# Editing a nanobody against a bacterial DUF86 protein

The target is a bacterial DUF86 domain-containing protein.

Target sequence: MSETHNEARYCRRHIQDMIDYCQKVLSNTEGLDHEAFSTDTLVYDATLRNLELIGEAAIHIPGDLRDAHPEIYWRRFIATRNRLVHGYWGIDDDVIWDVIRTDVPRLLPELRNLLNEVNKESG

Starting nanobody: QVQLQESGGGLVQPGGSLRLSCAASGFPISSLAMRWYRQAPGEEREFVAFISSSRGYTNYADSVKGRFTISRDNGKNTLYLQMNSLKPEDTAVYFCVAYRHGRPLSWGQGTQVTVSS

Co-folded model of the target and the binder:
Amino acid sequence: MSETHNEARYCRRHIQDMIDYCQKVLSNTEGLDHEAFSTDTLVYDATLRNLELIGEAAIHIPGDLRDAHPEIYWRRFIATRNRLVHGYWGIDDDVIWDVIRTDVPRLLPELRNLLNEVNKESG
Amino acid sequence: QVQLQESGGGLVQPGGSLRLSCAASGFPISSLAMRWYRQAPGEEREFVAFISSSRGYTNYADSVKGRFTISRDNGKNTLYLQMNSLKPEDTAVYFCVAYRHGRPLSWGQGTQVTVSS
């Protein structure tokens, strides 16, 4: 029972972190078009950092839980994080724009549903 | 180190056309977001046109929509601005700028466009 509650708390923390970073991506890029995003150093850097943190938190969610929720694009966000950490200069601005305009808005409600499920099981 | 050189400016009558070129060296433009700006005497620099890195999404200032077209030729590492239906208010020095990861890498020297009868 104690180990199960600790594992649930660990998962909830990382899911909540992903939610928080998604919200920062969306709030920091709100109202920007592609041109504004691609030419603003501060917003660009903050966005890359938050995308890196989304993928980092995703790595820490147990593989069994990730496999149980294939509607969530775990691999895409983990791959984005890996490219940012290991190949920053190879990152294409248009790929980042697609992630923030399509993948992050899609991910956020999926993470909220997952968090609700994990909360119900512990509670 | 990206170096940019504009060309193709000149004197043209109202209603005429010009194509500006921005030749890049030192870095492939296929991976760069790029803008055209212009500056008339005594005025601030004005955004004209934008093209994104790999997919080539474009955006234009309202004053030039439908008349100007931004494009690039990755093989020649050159950015273009096709300017049609030119008006006296388009008279300015035109500059290209390259960006990577939100940072301006380089500015061109500018090319003068004068629209006058």
């Amino acid at each position: 029972m104690s180990e199960t509650h600790n594992e649930a708390r660990y998962c909830r923390r990382h899911i909540q972190d992903m939610i928080d970073y998604c919200q920062k991506v969306l709030s920091n890029t709100e109202g920007l078009d592609h041109e504004a995003f691609s030419t603003d150093t501060l917003v660009y850097d903050a966005t890359l950092r938050n995308l890196e943190l989304i993928g980092e938190a995703a790595i820490h969610i147990p593989g069994d839980l990730r496999d149980a929720h294939p509607e969530i694009y775990w691999r895409r966000f983990i791959a984005t994080r890996n490219r940012l950490v290991h190949g920053y200069w190879g990152i294409d601005d248009d790929v980042i724009w697609d992630v923030i305009r399509t993948d992050v808005p899609r991910l956020l409600p999926e993470l909220r549903n997952l968090l609700n499920e994990v909360n119900k099981e512990s509670g | 180190q990206v170096q940019l050189q504009e060309s193709g400016g000149g004197l043209v009558q109202p209603g005429g056309s010009l194509r500006l070129s921005c030749a890049a060296s030192g870095f492939p433009i296929s991976s760069l977001a790029m803008r055209w700006y212009r500056q008339a005497p005594g005025e601030e620099r004005e955004f004209v046109a934008f093209i994104s890195s790999s997919r080539g999404y474009t955006n234009y200032a309202d004053s030039v929509k439908g008349r100007f077209t931004i494009s690039r030729d990755n093989g020649k590492n050159t950015l273009y601005l096709q300017m049609n239906s030119l008006k006296p208010e388009d008279t300015a020095v035109y500059f290209c700028v390259a960006y990577r990861h939100g940072r301006p890498l380089s500015w061109g020297q500018g090319t003068q466009v004068t629209v006058s009868s």

Nothing here is measured: all structures and binding effects are computational predictions.

## S53T/R55K/G102P/P104R

Binder Ser53 and Arg55 engage target Asp92, Asp94 and Asp98. Binder Gly102 hydrogen-bonds to target Ser38 and Thr41, with Pro104 grazing the latter. Would these edits be a step backward?

Yes, predicted binding worsens sharply, and no reliable pose emerges. Proline may disrupt the glycine's backbone bonds. The starting design remains the parent.

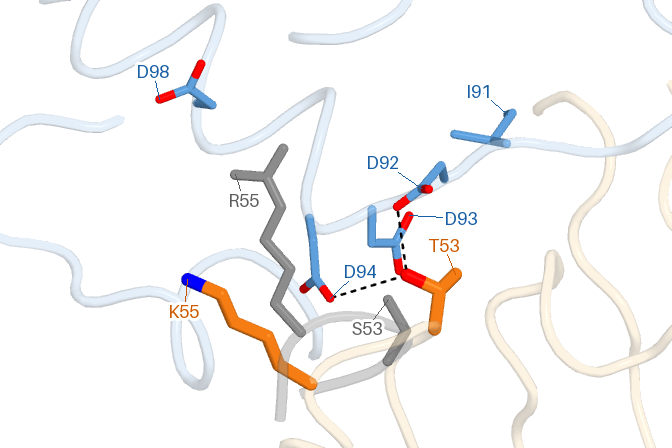
S53T/R55K near target Asp92, Asp94 and Asp98, with old side chains gray, new ones orange and target residues blue. These views use one predicted model apiece and draw its polar contacts as dashes; a bond that most other predictions lack is treated as absent in the text.

## A33V/S54T/R55L/G102S

Binder Ala33 grazes target Ser38 and Asp93, while Ser54, Arg55 and Gly102 bond to target Asp92, Asp98 and Thr41, respectively. Does this mutant weaken the interaction?

Yes, the modelled interaction weakens. Val33 and Ser102 add packing, but Leu55 forfeits the salt bridge and binder Ser53 loses backbone bonds to target Asp94. Those losses may outweigh the gains.

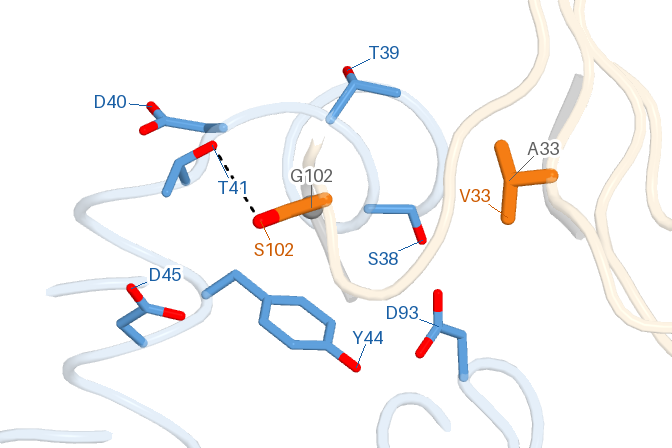
G102S/A33V beside target Ser38, Thr39, Thr41 and Tyr44.

## F50T/R55N/H101R/G102Y

Binder Phe50 rests on target His34, Glu35 and Ser38, and His101 on target Tyr44, Tyr88 and Trp89. Arg55 and Gly102 hold target Asp98 and Thr41. Do these edits leave binding intact?

No, predicted binding is badly impaired, with no dependable pose. Lost aromatic packing at binder position 50 or crowding at 102 could be responsible.

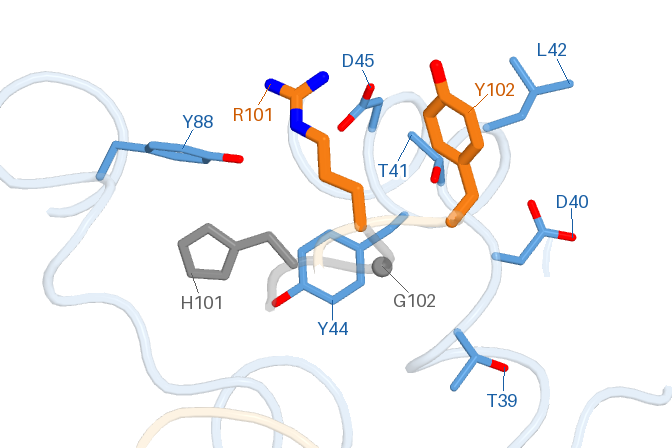
H101R/G102Y overlaid on the parent's pose, near target Thr41, Tyr44 and Tyr88.

## S31F/A33D/M34F/H101G

Binder Ser31 and Met34 make no lasting contact, Ala33 borders target Asp93, and His101 lies among the target's aromatic rings. Is this mutant expected to keep, gain or lose binding?

It is likely to lose a great deal, and its placement is uncertain. Asp33 may be repelled by the target's aspartate, though no edit is isolated.

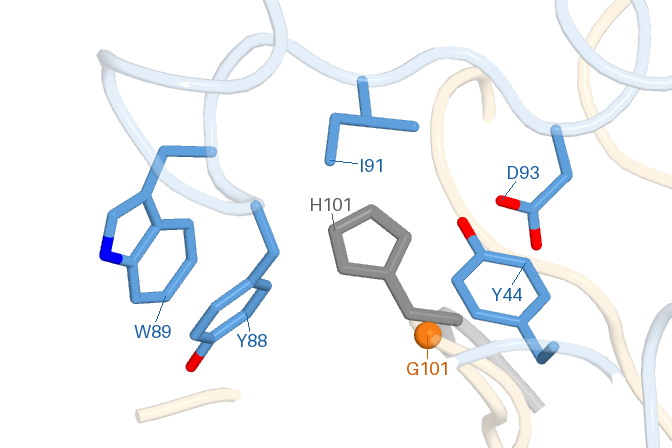
H101G beside target Tyr44, Tyr88 and Trp89.

## S54D/R103V

Binder Ser54 hydrogen-bonds to target Asp92, and Arg103 forms a salt bridge with target Asp45. Would this pair set the binder back?

Yes, computed binding falls steeply, leaving no credible pose. Both edits make the binder more negative, which probably suits this acidic surface poorly.

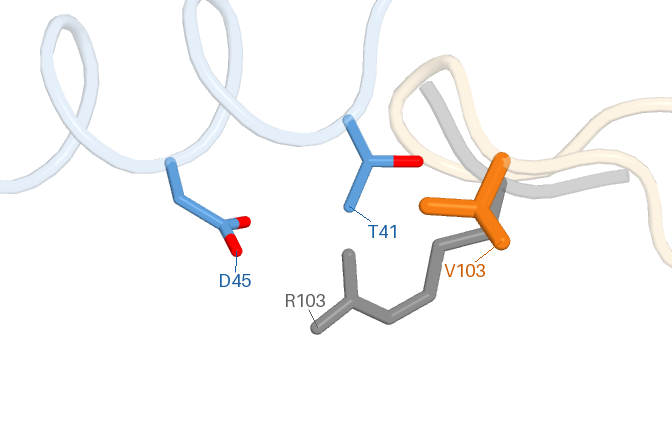
R103V overlaid on the parent's pose, near target Thr41 and Asp45.

## A33Y/Y57R/R100L/P104S

Binder Ala33 and Pro104 only brush the target, while Tyr57 and Arg100 lie against target His34 and Trp89. Do these edits weaken the interaction?

No, the predicted interaction tightens, and this mutant becomes the parent. Tyr33 hydrogen-bonds to target His34 and Asp94, and Arg57 pairs with target Asp94 and Asp98. Leu100 still touches the tryptophan, while Ser104 sits free. The new hydroxyl and well-placed charge plausibly both help.

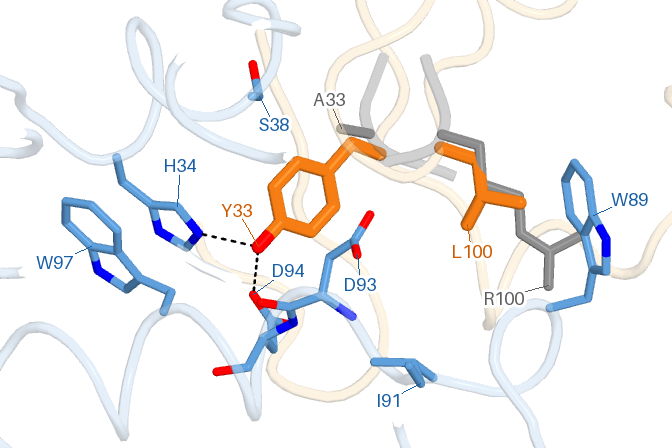
A33Y/R100L with target His34, Trp89 and Asp94.

## R35K/S53H/R57K/L100S

Binder Arg35 bonds to target Glu35 and Ser38, Ser53 and Arg57 share target Asp94, and Leu100 meets target Trp89. Does binding survive these edits intact?

No, it suffers greatly in the prediction, and no pose is trustworthy. Histidine may crowd the serine's site, and lysine cannot reproduce arginine's spread of hydrogen bonds.

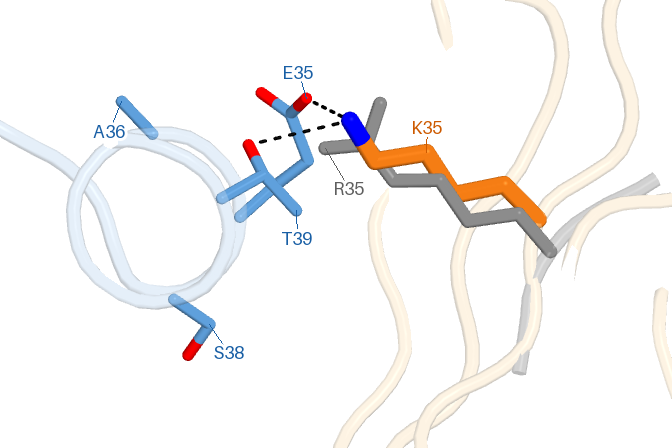
R35K beside target Glu35, Ser38 and Thr39.

## R55P/R57G/G102Y/R103K

Binder Arg55, Arg57 and Arg103 all pair with target aspartates, and Gly102 bonds to target Thr41. Should this mutant keep, gain or lose binding?

A large loss is expected. The nanobody docks differently, with Tyr102 against target Ala79, Thr80 and Arg83 and the other edited residues disengaged. Lost salt bridges and added bulk probably undo the original fit.

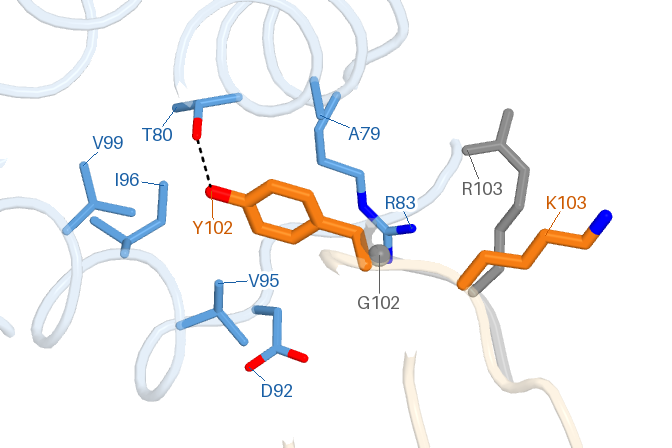
G102Y/R103K near target Thr80 and Arg83, with the parent overlaid on the new pose.

## S54K/R55F/L100R/H101G

Binder Ser54 and Arg55 bond to target Asp92 and Asp98. Leu100 touches target Trp89, and His101 nestles against target Tyr44, Tyr88 and Ile91. Would replacing them be a step backward?

No, it is a predicted step forward, and this mutant becomes the parent. Arg100 hydrogen-bonds to the target backbone at Tyr88, Trp89 and Ile91, while Lys54, Phe55 and Gly101 retain their backbone bonds. Removing the histidine may give the arginine room.

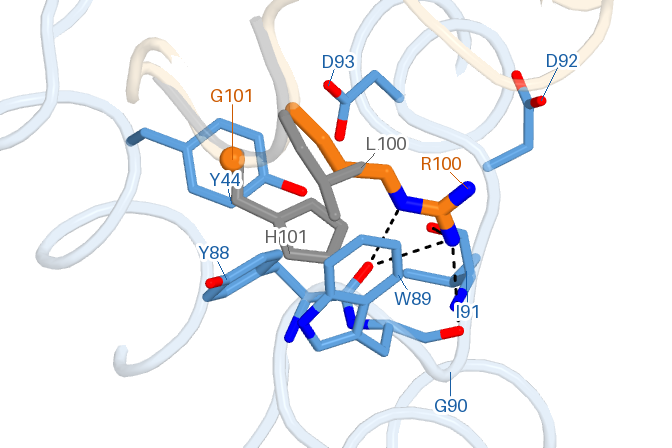
H101G/L100R with target Tyr88, Trp89 and Ile91.

## R57Y/G101F

Binder Arg57 pairs with target Asp98, and Gly101 bonds through its backbone to target Asp93. Do these edits weaken the interaction?

Yes, the computed interaction weakens. Tyr57 meets target His34 and Trp97 but makes no salt bridge. Phe101 settles against target Tyr44 and Tyr88, and binder Arg100 loses hold of the latter. The extra packing apparently cannot repay the lost polar contacts.

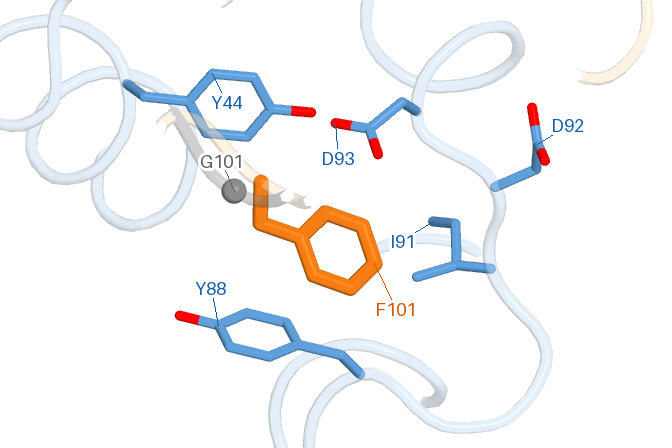
G101F among target Tyr44, Tyr88 and Asp93.

## F55Y/R57K/Y99L/G102H

Binder Phe55 and Arg57 contact target Asp94 and Asp98, while Tyr99 and Gly102 meet target Thr39 and Thr41. Does this mutant leave binding intact?

No, modelled binding is severely impaired, with no convincing pose. Histidine may not fit where the glycine approaches the target closely, though the other edits could contribute.

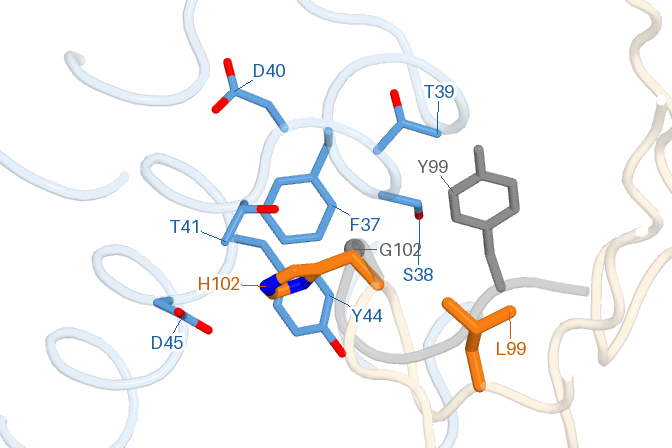
G102H/Y99L near target Thr39, Thr41 and Tyr44.

## R35T/R100W

Binder Arg35 forms a salt bridge with target Glu35, and Arg100 grips the backbone around target Trp89. Is this pair expected to keep, gain or lose binding?

It is likely to keep it, and the parent stays. Both new residues only skim the target, while binder Tyr33 and Ser53 gain hydrogen bonds to target Ser38 and Asp93. These may compensate, and neither arginine appears indispensable.

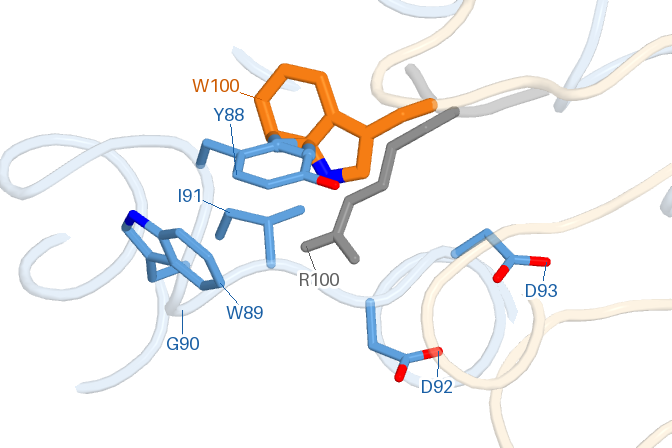
R100W beside target Tyr88, Trp89 and Ile91.

## S30A/F50Q/F55I/R100K

Binder Ser30 grazes target Asp92, Phe50 covers target His34 and Glu35, and Phe55 and Arg100 touch target Asp94 and Trp89. Would these edits be a setback?

Yes, predicted binding worsens greatly, and the pose is unresolved. Since binder Arg100 seems replaceable, losing the Phe50 ring is a plausible but unproven cause.

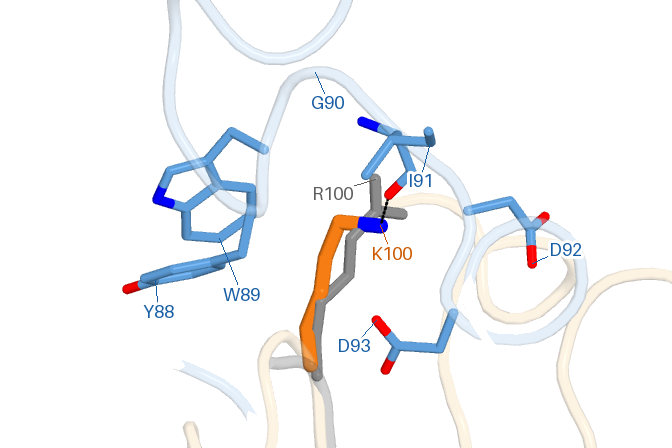
R100K near target Tyr88, Trp89 and Ile91.

## S31R/Y33E/R35K/S52G

Binder Ser31 brushes target Asp92, Tyr33 and Ser52 hydrogen-bond to target Asp94, and Arg35 pairs with target Glu35. Does this mutant weaken the interaction?

Yes, drastically in the model, which finds no reliable placement. Glu33 would bring negative charge close to target Asp93 and Asp94, so repulsion may contribute.

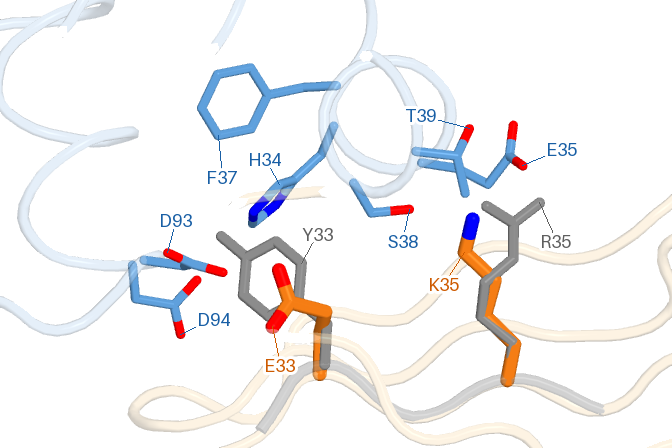
Y33E/R35K overlaid on the parent's pose, near target Glu35, Asp93 and Asp94.

## Y33F/S53R/R100N/L105D

Binder Tyr33 and Ser53 hydrogen-bond to target Asp94 and Asp92, while Arg100 and Leu105 rest on target Trp89. Is binding left intact?

No, a severe loss is predicted, without a clear pose. Removing two bonding hydroxyls and placing a carboxylate beside the tryptophan could each hurt.

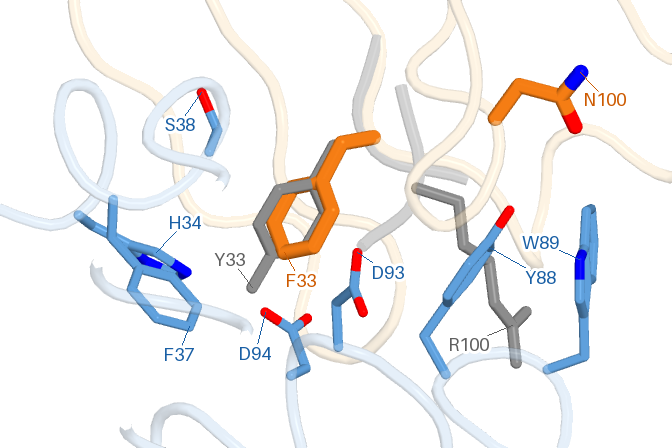
Y33F/R100N overlaid on the parent's pose, near target His34, Trp89 and Asp94.

## Y33P/F55R

Binder Tyr33 spans target His34, Ser38, Asp93 and Asp94, and Phe55 leans on the last of these. Should we expect binding to be kept, gained or lost?

Much of it is likely lost, and no pose is dependable. Earlier parents tolerate Arg55, so suspicion falls on proline, which lacks a hydroxyl and may distort the binder's backbone.

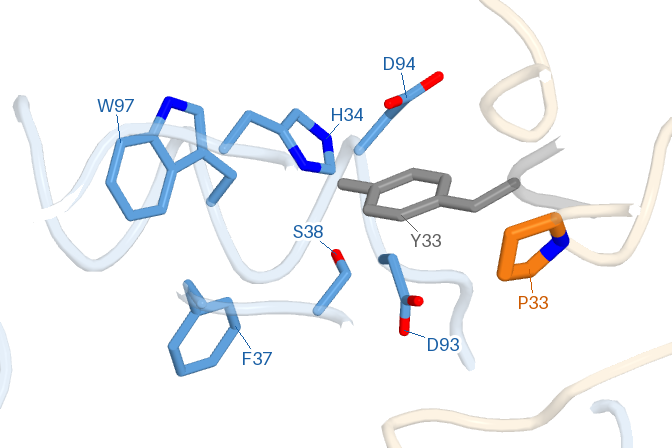
Y33P beside target His34, Ser38 and Asp94.

## Y33T/R35N

Binder Tyr33 hydrogen-bonds to target His34 and Asp94, and Arg35 to target Ser38 while pairing with target Glu35. Would shrinking both be a step backward?

No, predicted binding improves, and this mutant becomes the parent. Thr33 touches target Ser38 and bonds to target Asp93, while Asn35 bonds to target Glu35. Binder Lys54, Arg57 and Gly102 gain polar contacts, suggesting that shorter side chains let the loops seat better.

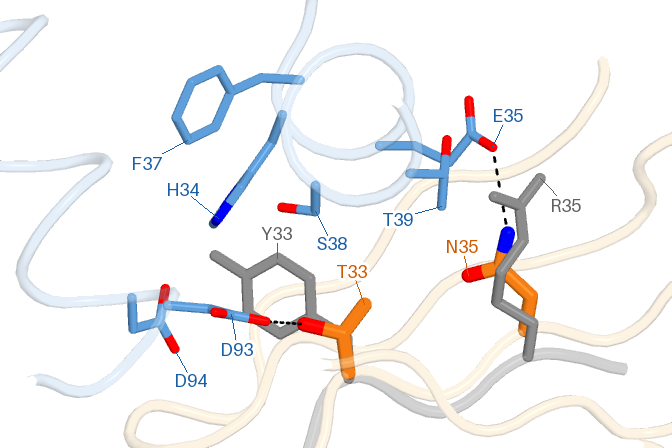
Y33T/R35N with target Glu35, Ser38 and Asp93.

## N59F/R103H

Binder Asn59 hydrogen-bonds to target Asp33, and Arg103 pairs with target Asp45. Do these edits weaken the interaction?

Yes, it is predicted to weaken. Phe59 finds no lasting partner, and His103 stays against target Thr41 and Tyr88 without the salt bridge. Releasing both aspartates probably explains the decline.

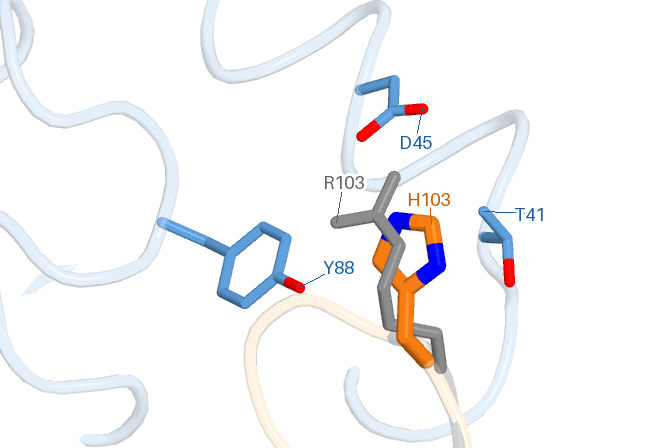
R103H beside target Thr41, Asp45 and Tyr88.

## A33T/R35N/S54K/R55F/Y57R/H101G/P104S

These accumulated edits define the best design, the Y33T/R35N mutant, which has a confidently modelled interface and far better predicted binding than the start.

Final sequence: QVQLQESGGGLVQPGGSLRLSCAASGFPISSLTMNWYRQAPGEEREFVAFISSKFGRTNYADSVKGRFTISRDNGKNTLYLQMNSLKPEDTAVYFCVAYRGGRSLSWGQGTQVTVSS

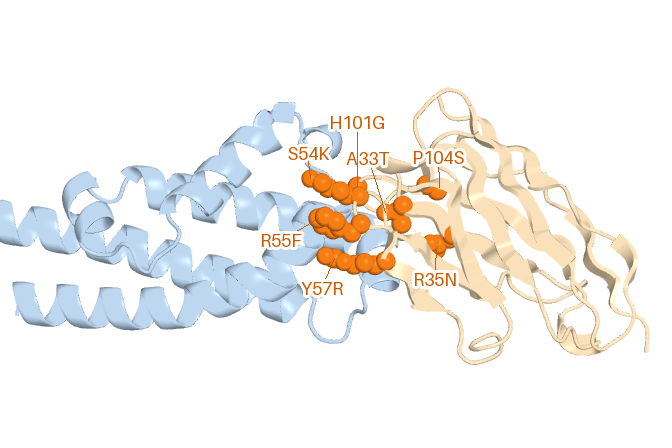
The final complex, with the target pale blue, the binder pale orange and side chains that differ from the start as orange spheres.

The predictions favor a binder that meets this target's acidic surface with hydrogen bonds and well-placed positive charge. Binder Thr33, Ser52, Ser53 and the backbone at 54 and 55 engage target Asp92 through Asp94. Binder Arg57 and Arg103 supply salt bridges, while Asn35 and Asn59 bond to target Glu35 and Asp33.

They also favor an aromatic ring at binder position 50, glycines at 101 and 102, and packing around target Trp89, here from binder Phe27, Leu105 and the replaceable Arg100. They disfavor added acidic residues, proline at binder position 33, larger residues at 53 and any side chain at 102. Because every mutant combines edits, these preferences remain inferences.